# Designing a nanobody against a winged helix-turn-helix protein

Target, a winged helix-turn-helix domain-containing protein from Coriobacteriales (possibly one domain of it): MRAHLARSERSSERAVVGFSCGTSIDFGAREARVNGRPVELARKDFDIVALLAKRPGQVFDRAMVHDLAWDEPGDPSVVTEHIRRIRRAFAQAGCETDPIATQWGVGYSWRA

Starting nanobody, numbered sequentially like the target: EVQLVESGGGLVQAGGSLRLSCVASGITFGDYPVAWYRQPPGNERDWVATIYKDRTLYADSVKGRFTVSRDNAKNTLYLQMNSLEPEDTATYYCWDFKYDIWGQGTLVTVSS

The two are predicted to dock like this:
């Protein structure tokens, strides 16, 4: 029996995924919206959103976020400021619920 | 071809222990995250634990009771489950981040 091979065996997944706060993420268009309203995200901030939202609830520590969202070595401490910017962007778009949960002492996860 | 195969599920009394295995073929578990998820009956698939390099991460609901590990020589991911509770009843899935593939799952039933 074959395991699930690549994402194509789960092809019923949509390019646009909805979340709490009326949030939708279009991974192909690289857009996030809150109740239809665009969330203003810099390129790297969207990369982090896409990473976390791929598997809501999964915790990624700062080193994992950096390793998986950046193509080159760097200081994982920069992730903290990017998370802060993402939270601000969603709040400015009208989502008063924080889209990212901090697991204290561990890392970050996306709230479904 | 690429496969993940979970095994070790079964029926166990509350308070008991069980060890799950996930054997990969066609790929080698490497420097990307590999994880356990579970899907309780009638519910969504929830994250349980991740191993990434020398780091392990756990969902709060299993912390202290479950241990994720791997054996690189056997290309196998493990989940040691102790102090099992009826709420741990679910189909348990192995997931590989790099290839975004799942196994077929192994059923764990915890009776009171």

All structures and binding effects here are computed estimates, not laboratory measurements.

## Around CDR2

The starting design is the current lead, and its Lys53 forms a salt bridge with the target's Asp67. Is the K53T mutant predicted to bind more tightly?

Result: No, far less tightly. The nanobody can no longer be placed reliably on the target. Threonine is short and uncharged, so the lost pairing with Asp67 is the likely cause.

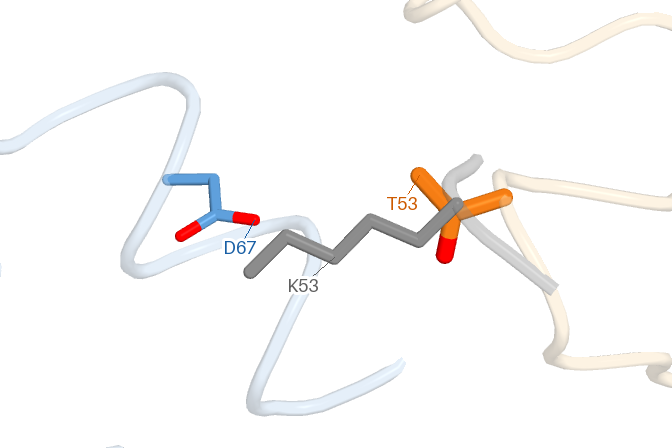
K53T beside the target's Asp67, with the old side chain gray, the new one orange and target residues blue. Here and below, any dashes link polar atoms that lie close in one sampled model; the discussion ignores those that don't recur across predictions.

The binder's Asp31 has no steady target contact, while its Leu57 rests against the target's Met64. Is the predicted effect of D31G/L57I on affinity positive, negative or null?

Result: Positive, and this mutant becomes the current lead. Gly31 makes no lasting contact either, but Ile57 lies against the target's Val59 and Val106. A side chain branched near the backbone may suit this hydrophobic patch, though either replacement could be responsible.

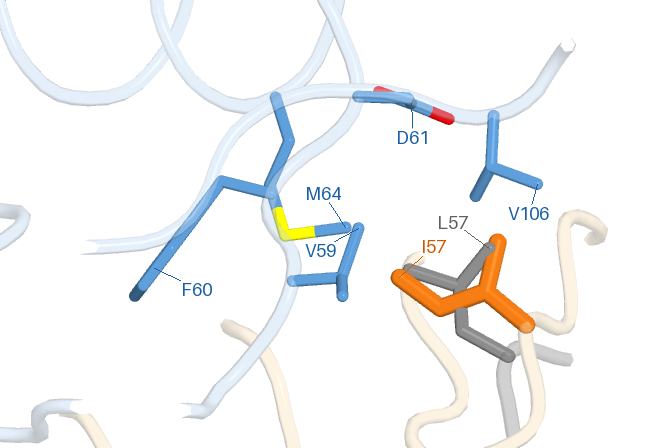
L57I near the target's Val59, Met64 and Val106.

The binder's Ala35 has no stable partner, Lys53 pairs with the target's Asp67, and Ile57 covers the target's two valines. Should A35D/K53H/I57R help, hurt or be neutral in the model?

Result: It hurts badly, leaving no dependable binding arrangement. Histidine is shorter than lysine and mostly uncharged, arginine brings charge to a hydrophobic patch, and aspartate may disturb the nanobody's fold. Any of these could contribute.

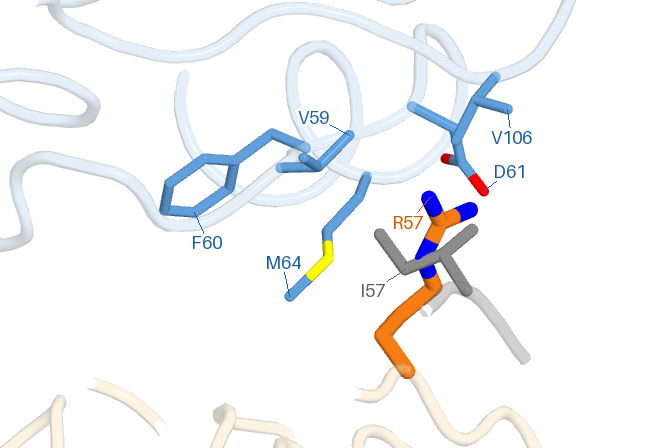
I57R near the target's Val59, Met64 and Val106.

The binder's Arg55 forms a salt bridge with the target's Asp61, near Ile57 on the valine patch. Is R55K/I57L expected to bind more tightly than the current lead?

Result: No, less tightly. Lys55 keeps the bridge, but Leu57 leaves the valines for the target's Met64. The nanobody shifts, bringing its Tyr37 against the target's Arg55. Since the charge pair survives, leaving the valines is the more plausible cost.

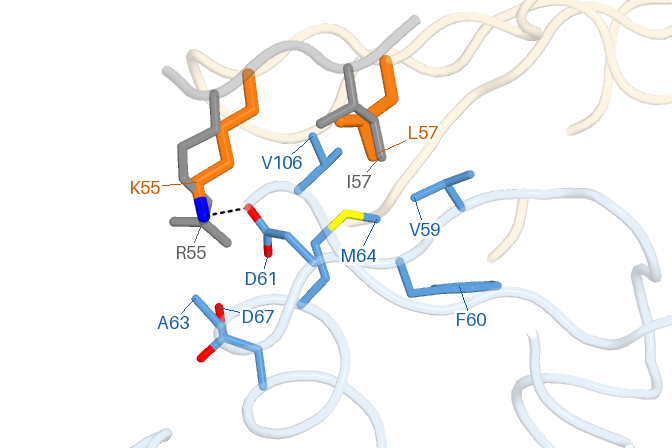
R55K/I57L near the target's Val59, Asp61, Met64 and Val106.

The binder's Asp54 sits in CDR2 without a steady target contact. Is the computed effect of D54G positive, negative or null?

Result: Positive, and D54G joins the current lead. Gly54 also stays off the target, but the binder's Tyr58 gains a backbone hydrogen bond to the target's Gln103. Glycine may ease the loop's turn, or removing a negative charge may help near the target's aspartates.

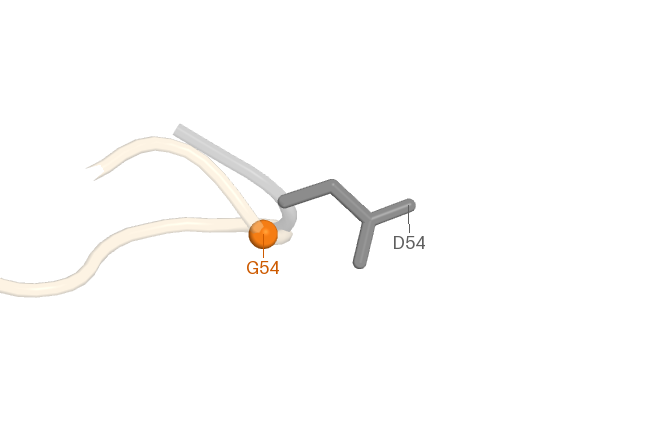
D54G, with no target residue close enough to draw.

## CDR1 and CDR3

The binder's Pro33 touches the target's Met64 and Leu68. Its Asp100 hydrogen-bonds to the target's Ser11 and pairs with the target's Arg55, while its Ile101 has no regular partner. How does P33A/D100G/I101T rate in the prediction: helpful, harmful or neutral?

Result: Very harmful, with no trustworthy placement on the target. The mutant trims a hydrophobic contact, removes a charge pair and probably loosens both loops, so no single replacement can be blamed.

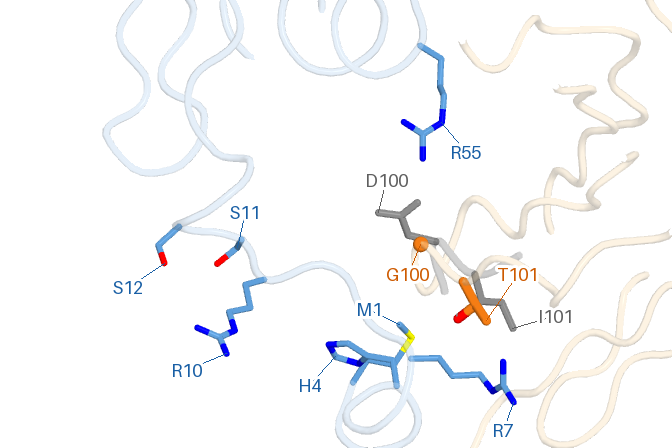
D100G/I101T near the target's Arg7, Ser11 and Arg55.

Neither Phe29 nor Thr56 of the binder keeps contact with the target. Does the model have F29L/T56L binding more tightly than the current lead?

Result: No, less tightly. Both leucines stay clear of the target, yet the nanobody moves. Direct contacts do not explain the loss.

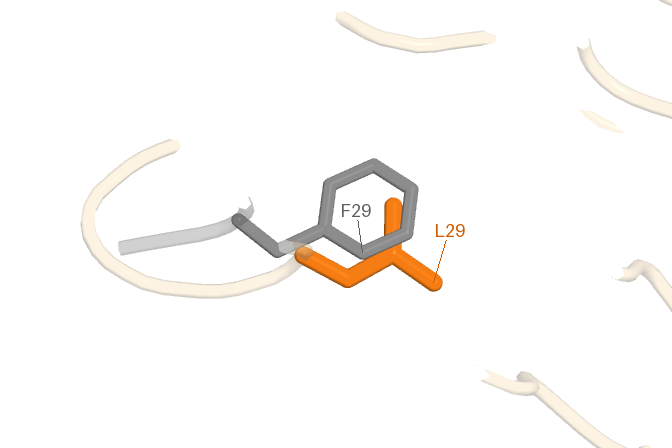
F29L, with no target residue in drawing range.

Like Phe29, the binder's Val34 lies in CDR1 with no lasting target contact. Is the expected effect of F29L/V34N positive, negative or null?

Result: Essentially null, so the current lead stays. Neither new residue engages the target, and the bond from the binder's Tyr58 to the target's Gln103 disappears at no evident cost. Leu29 is tolerated here, which casts suspicion on T56L in the previous mutant.

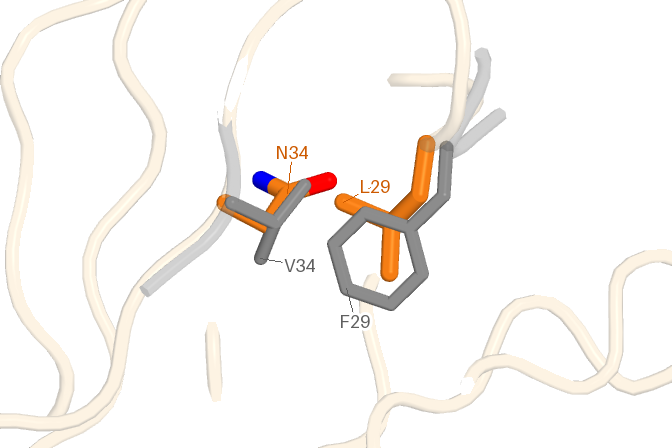
F29L/V34N, with no target residue near enough to show.

The binder's Tyr32 touches the target's Leu68, and its Phe97 touches Leu51 and Leu68. Its Asp100 holds the target's Ser11 and Arg55. Is Y32E/F97L/D100E predicted to help, hurt or be neutral?

Result: It hurts greatly. Glu32 loses contact, Leu97 moves to the target's Lys54 and Phe60, and Glu100 meets that lysine without forming a salt bridge. The shifted nanobody brings its Tyr37 against the target's Arg55 but loses hydrogen bonds to the target's Gln58 and Gln103. The leucine patch may need aromatic cover, and the charge pair may depend on side-chain length.

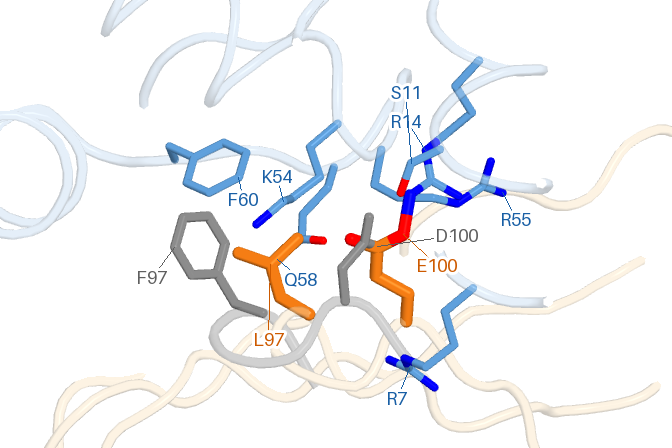
F97L/D100E near the target's Lys54, Arg55 and Phe60.

The binder's Val34 has no steady partner on the target. Is V34N alone predicted to bind more tightly than the current lead?

Result: No, about as tightly, and it is not kept. Asn34 stays off the target, while the nanobody shifts and its Tyr32 leaves the target's Leu68. That contact appears dispensable in this mutant.

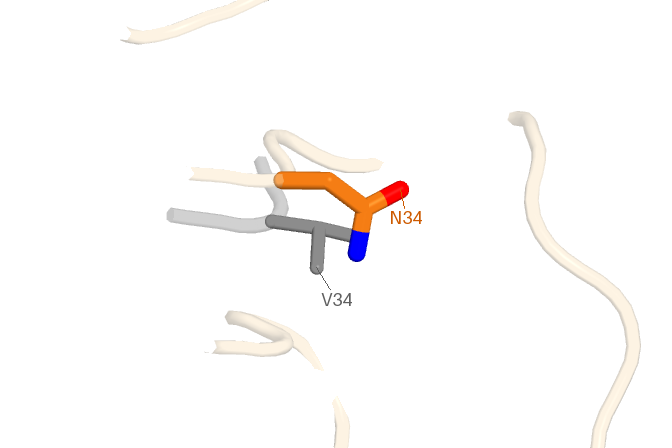
V34N, with no target residue close enough to draw.

## The valine patch and the surrounding loops

The binder's Ile57 spans the target's Val59 and Val106. Is the modelled effect of I57V positive, negative or null?

Result: Roughly null, so Ile57 stays. Val57 reaches only Val106. Valine and isoleucine both branch at the first side-chain carbon, whereas leucine does not, suggesting that shape matters more here than size.

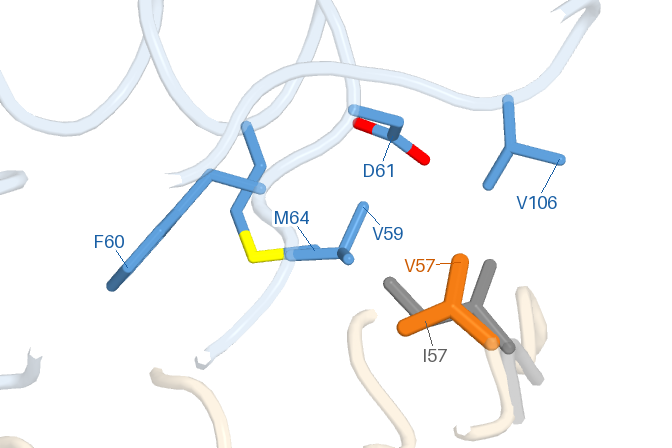
I57V near the target's Val59 and Val106.

The binder's Tyr99 makes a backbone hydrogen bond to the target's Arg10, while its Phe29 and Val34 have no steady partners. Should F29L/V34N/Y99P help, hurt or be neutral in the model?

Result: It helps, and all three replacements enter the current lead. None keeps a target contact, but the nanobody repositions. Its Asp100 gains a salt bridge to the target's Lys54, its Ile57 reaches the target's Asp61, and its Trp95 moves from the target's Arg55 to Gln58. The bond from the binder's Tyr58 to Gln103 is lost. Because F29L/V34N was neutral, Y99P makes the difference in this background, perhaps by stiffening CDR3 in a useful shape.

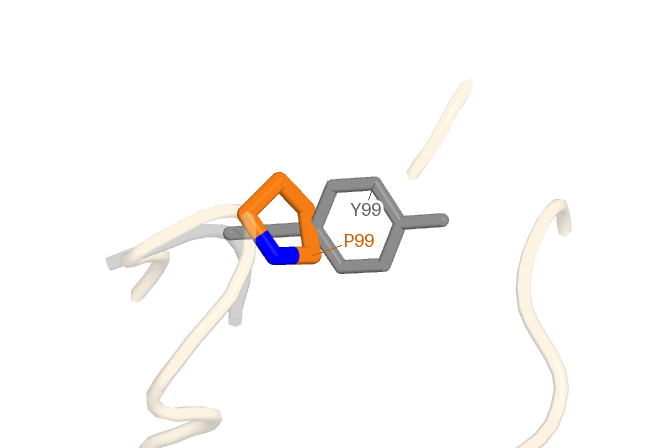
Y99P, with no target residue in drawing range.

The binder's Arg55 pairs with the target's Asp61, and its Ile57 touches Val59, Asp61 and Val106. Its Asp100 bridges the target's Lys54 and Arg55. Is R55Y/I57L/D100G expected to bind more tightly than the current lead?

Result: No, far less tightly, and the model finds no convincing complex. Removing charged partners on both sides of the interface probably matters, and leucine may again fit the valine patch poorly.

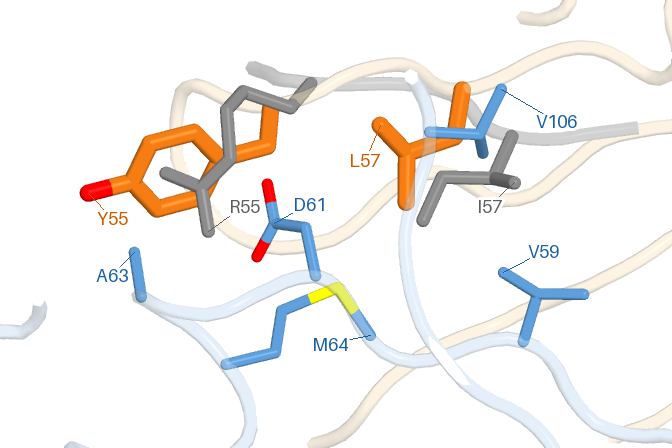
R55Y/I57L near the target's Val59, Asp61 and Val106.

## Around the target's Met64

The binder's Pro33 nestles against the target's Met64 and Leu68. Is the predicted effect of P33Y positive, negative or null?

Result: Strongly negative. Tyr33 keeps both contacts and adds the target's Gln58 and Phe60. However, the binder's Trp95 is displaced from Gln58 to the target's Arg55, and its Asp100 loses the bridge to Lys54. The bulky ring probably crowds the interface, showing that extra contacts need not mean a better fit.

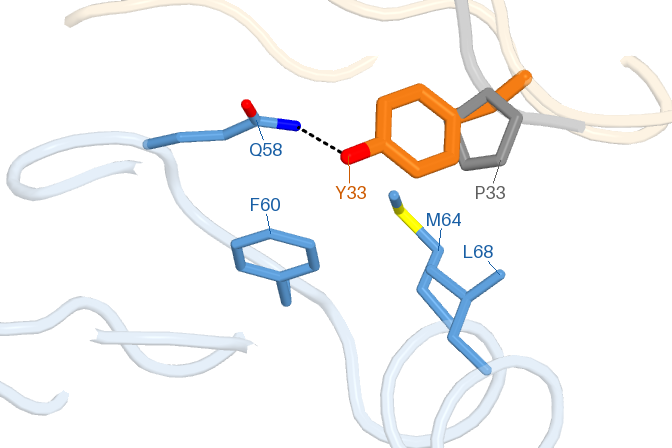
P33Y among the target's Gln58, Phe60, Met64 and Leu68.

The binder's Tyr32 touches the target's Leu68, its Thr50 hydrogen-bonds to Gln58 and touches Met64, and its Asp100 pairs with Lys54 and Arg55. How does Y32F/T50L/D100K rate in the prediction: helpful, harmful or neutral?

Result: Very harmful, with no reliable docking arrangement. Lys100 would face two positive target residues, and Leu50 cannot make threonine's side-chain hydrogen bond. Both look more disruptive than Y32F, though the effects are not separated.

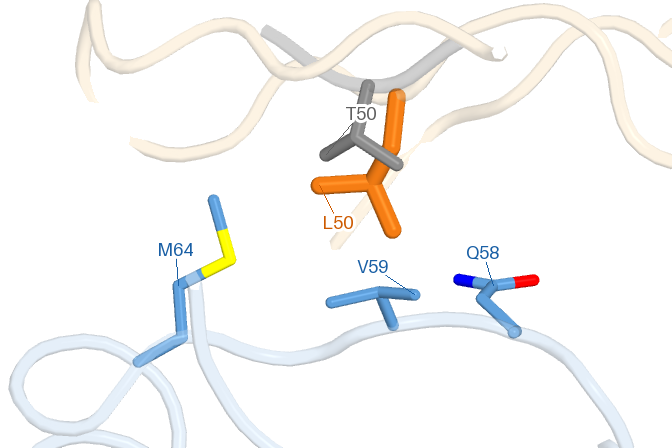
T50L near the target's Gln58, Val59 and Met64.

The binder's Arg55 forms a salt bridge with the target's Asp61. Is R55K alone predicted to bind more tightly than the current lead?

Result: No, about as tightly, so arginine stays. Lys55 preserves the bridge, and the binder's Tyr37 settles against the target's Gln58. Either positive side chain seems adequate. This points to I57L as the trouble in R55K/I57L, although that mutant came from an earlier lead.

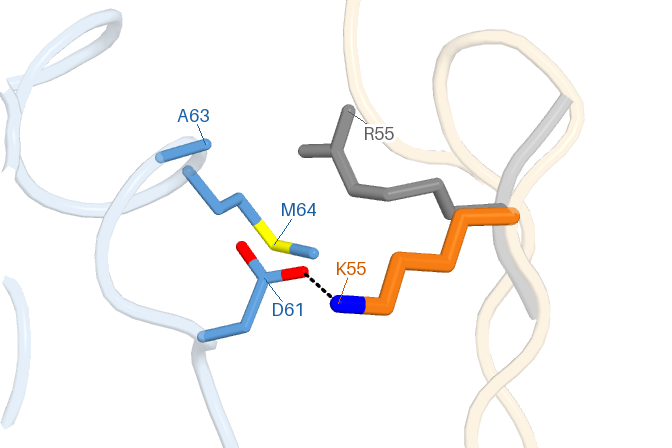
R55K near the target's Asp61, Ala63 and Met64.

The binder's Tyr52 lies against the target's Met64 and Asp67 and hydrogen-bonds to the latter, while its Trp95 touches the target's Gln58. Is the computed effect of Y52V/W95D positive, negative or null?

Result: Strongly negative. Val52 retains only Met64. Asp95 gains a salt bridge to the target's Arg55, and as the nanobody shifts, its Phe97 takes over from its Trp102 against that arginine. The new charge pair apparently cannot offset losing two aromatic side chains and a hydrogen bond.

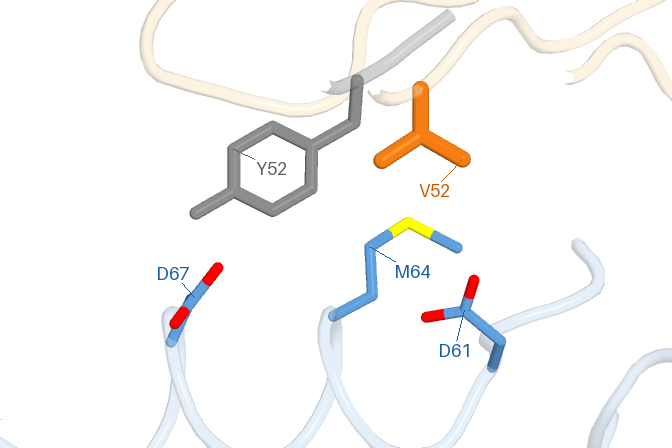
Y52V near the target's Asp61, Met64 and Asp67.

## What this target wants

The best design carries F29L/D31G/V34N/D54G/L57I/Y99P. It has a confidently modelled interface and is predicted to bind far better than the start.

Final sequence: EVQLVESGGGLVQAGGSLRLSCVASGITLGGYPNAWYRQPPGNERDWVATIYKGRTIYADSVKGRFTVSRDNAKNTLYLQMNSLEPEDTATYYCWDFKPDIWGQGTLVTVSS

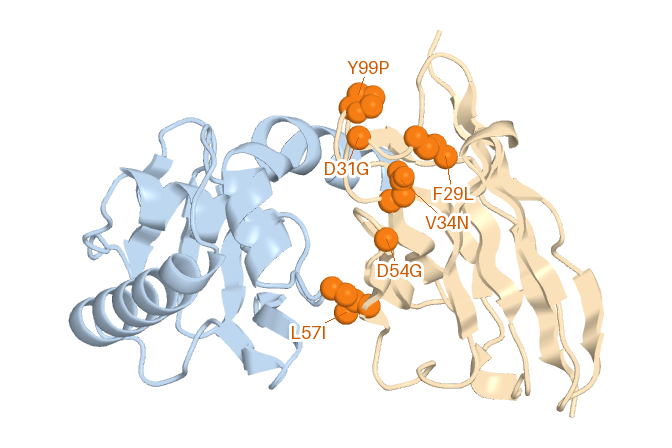
The final complex, with the target pale blue, the binder pale orange and side chains that differ from the start as orange spheres.

The predictions favor matched charges on both sides of the interface. The binder's Lys53 faces the target's Asp67, arginine or lysine at binder position 55 faces Asp61, and the binder's Asp100 faces the target's Lys54 and Arg55. Lys53 has the most direct support, since Asp100 changes only alongside other residues.

Between these pairs, the predictions favor close hydrophobic fit: isoleucine or valine at binder position 57 on the valine patch, compact Pro33 against the target's Met64 and Leu68, Tyr52 over Met64 and Asp67, and Phe97 on Leu51 and Leu68. The binder's Tyr37, Trp47, Thr50 and Trp95 surround the target's Gln58, and its Trp102 meets the target's Arg55, though none of these five is tested alone. Away from direct contact, Gly54 and Pro99 are favored, probably for loop shape.

The predictions argue against removing or reversing the paired charges, adding bulk at binder position 33, using leucine at 57, and trading the central aromatic residues for small or acidic ones.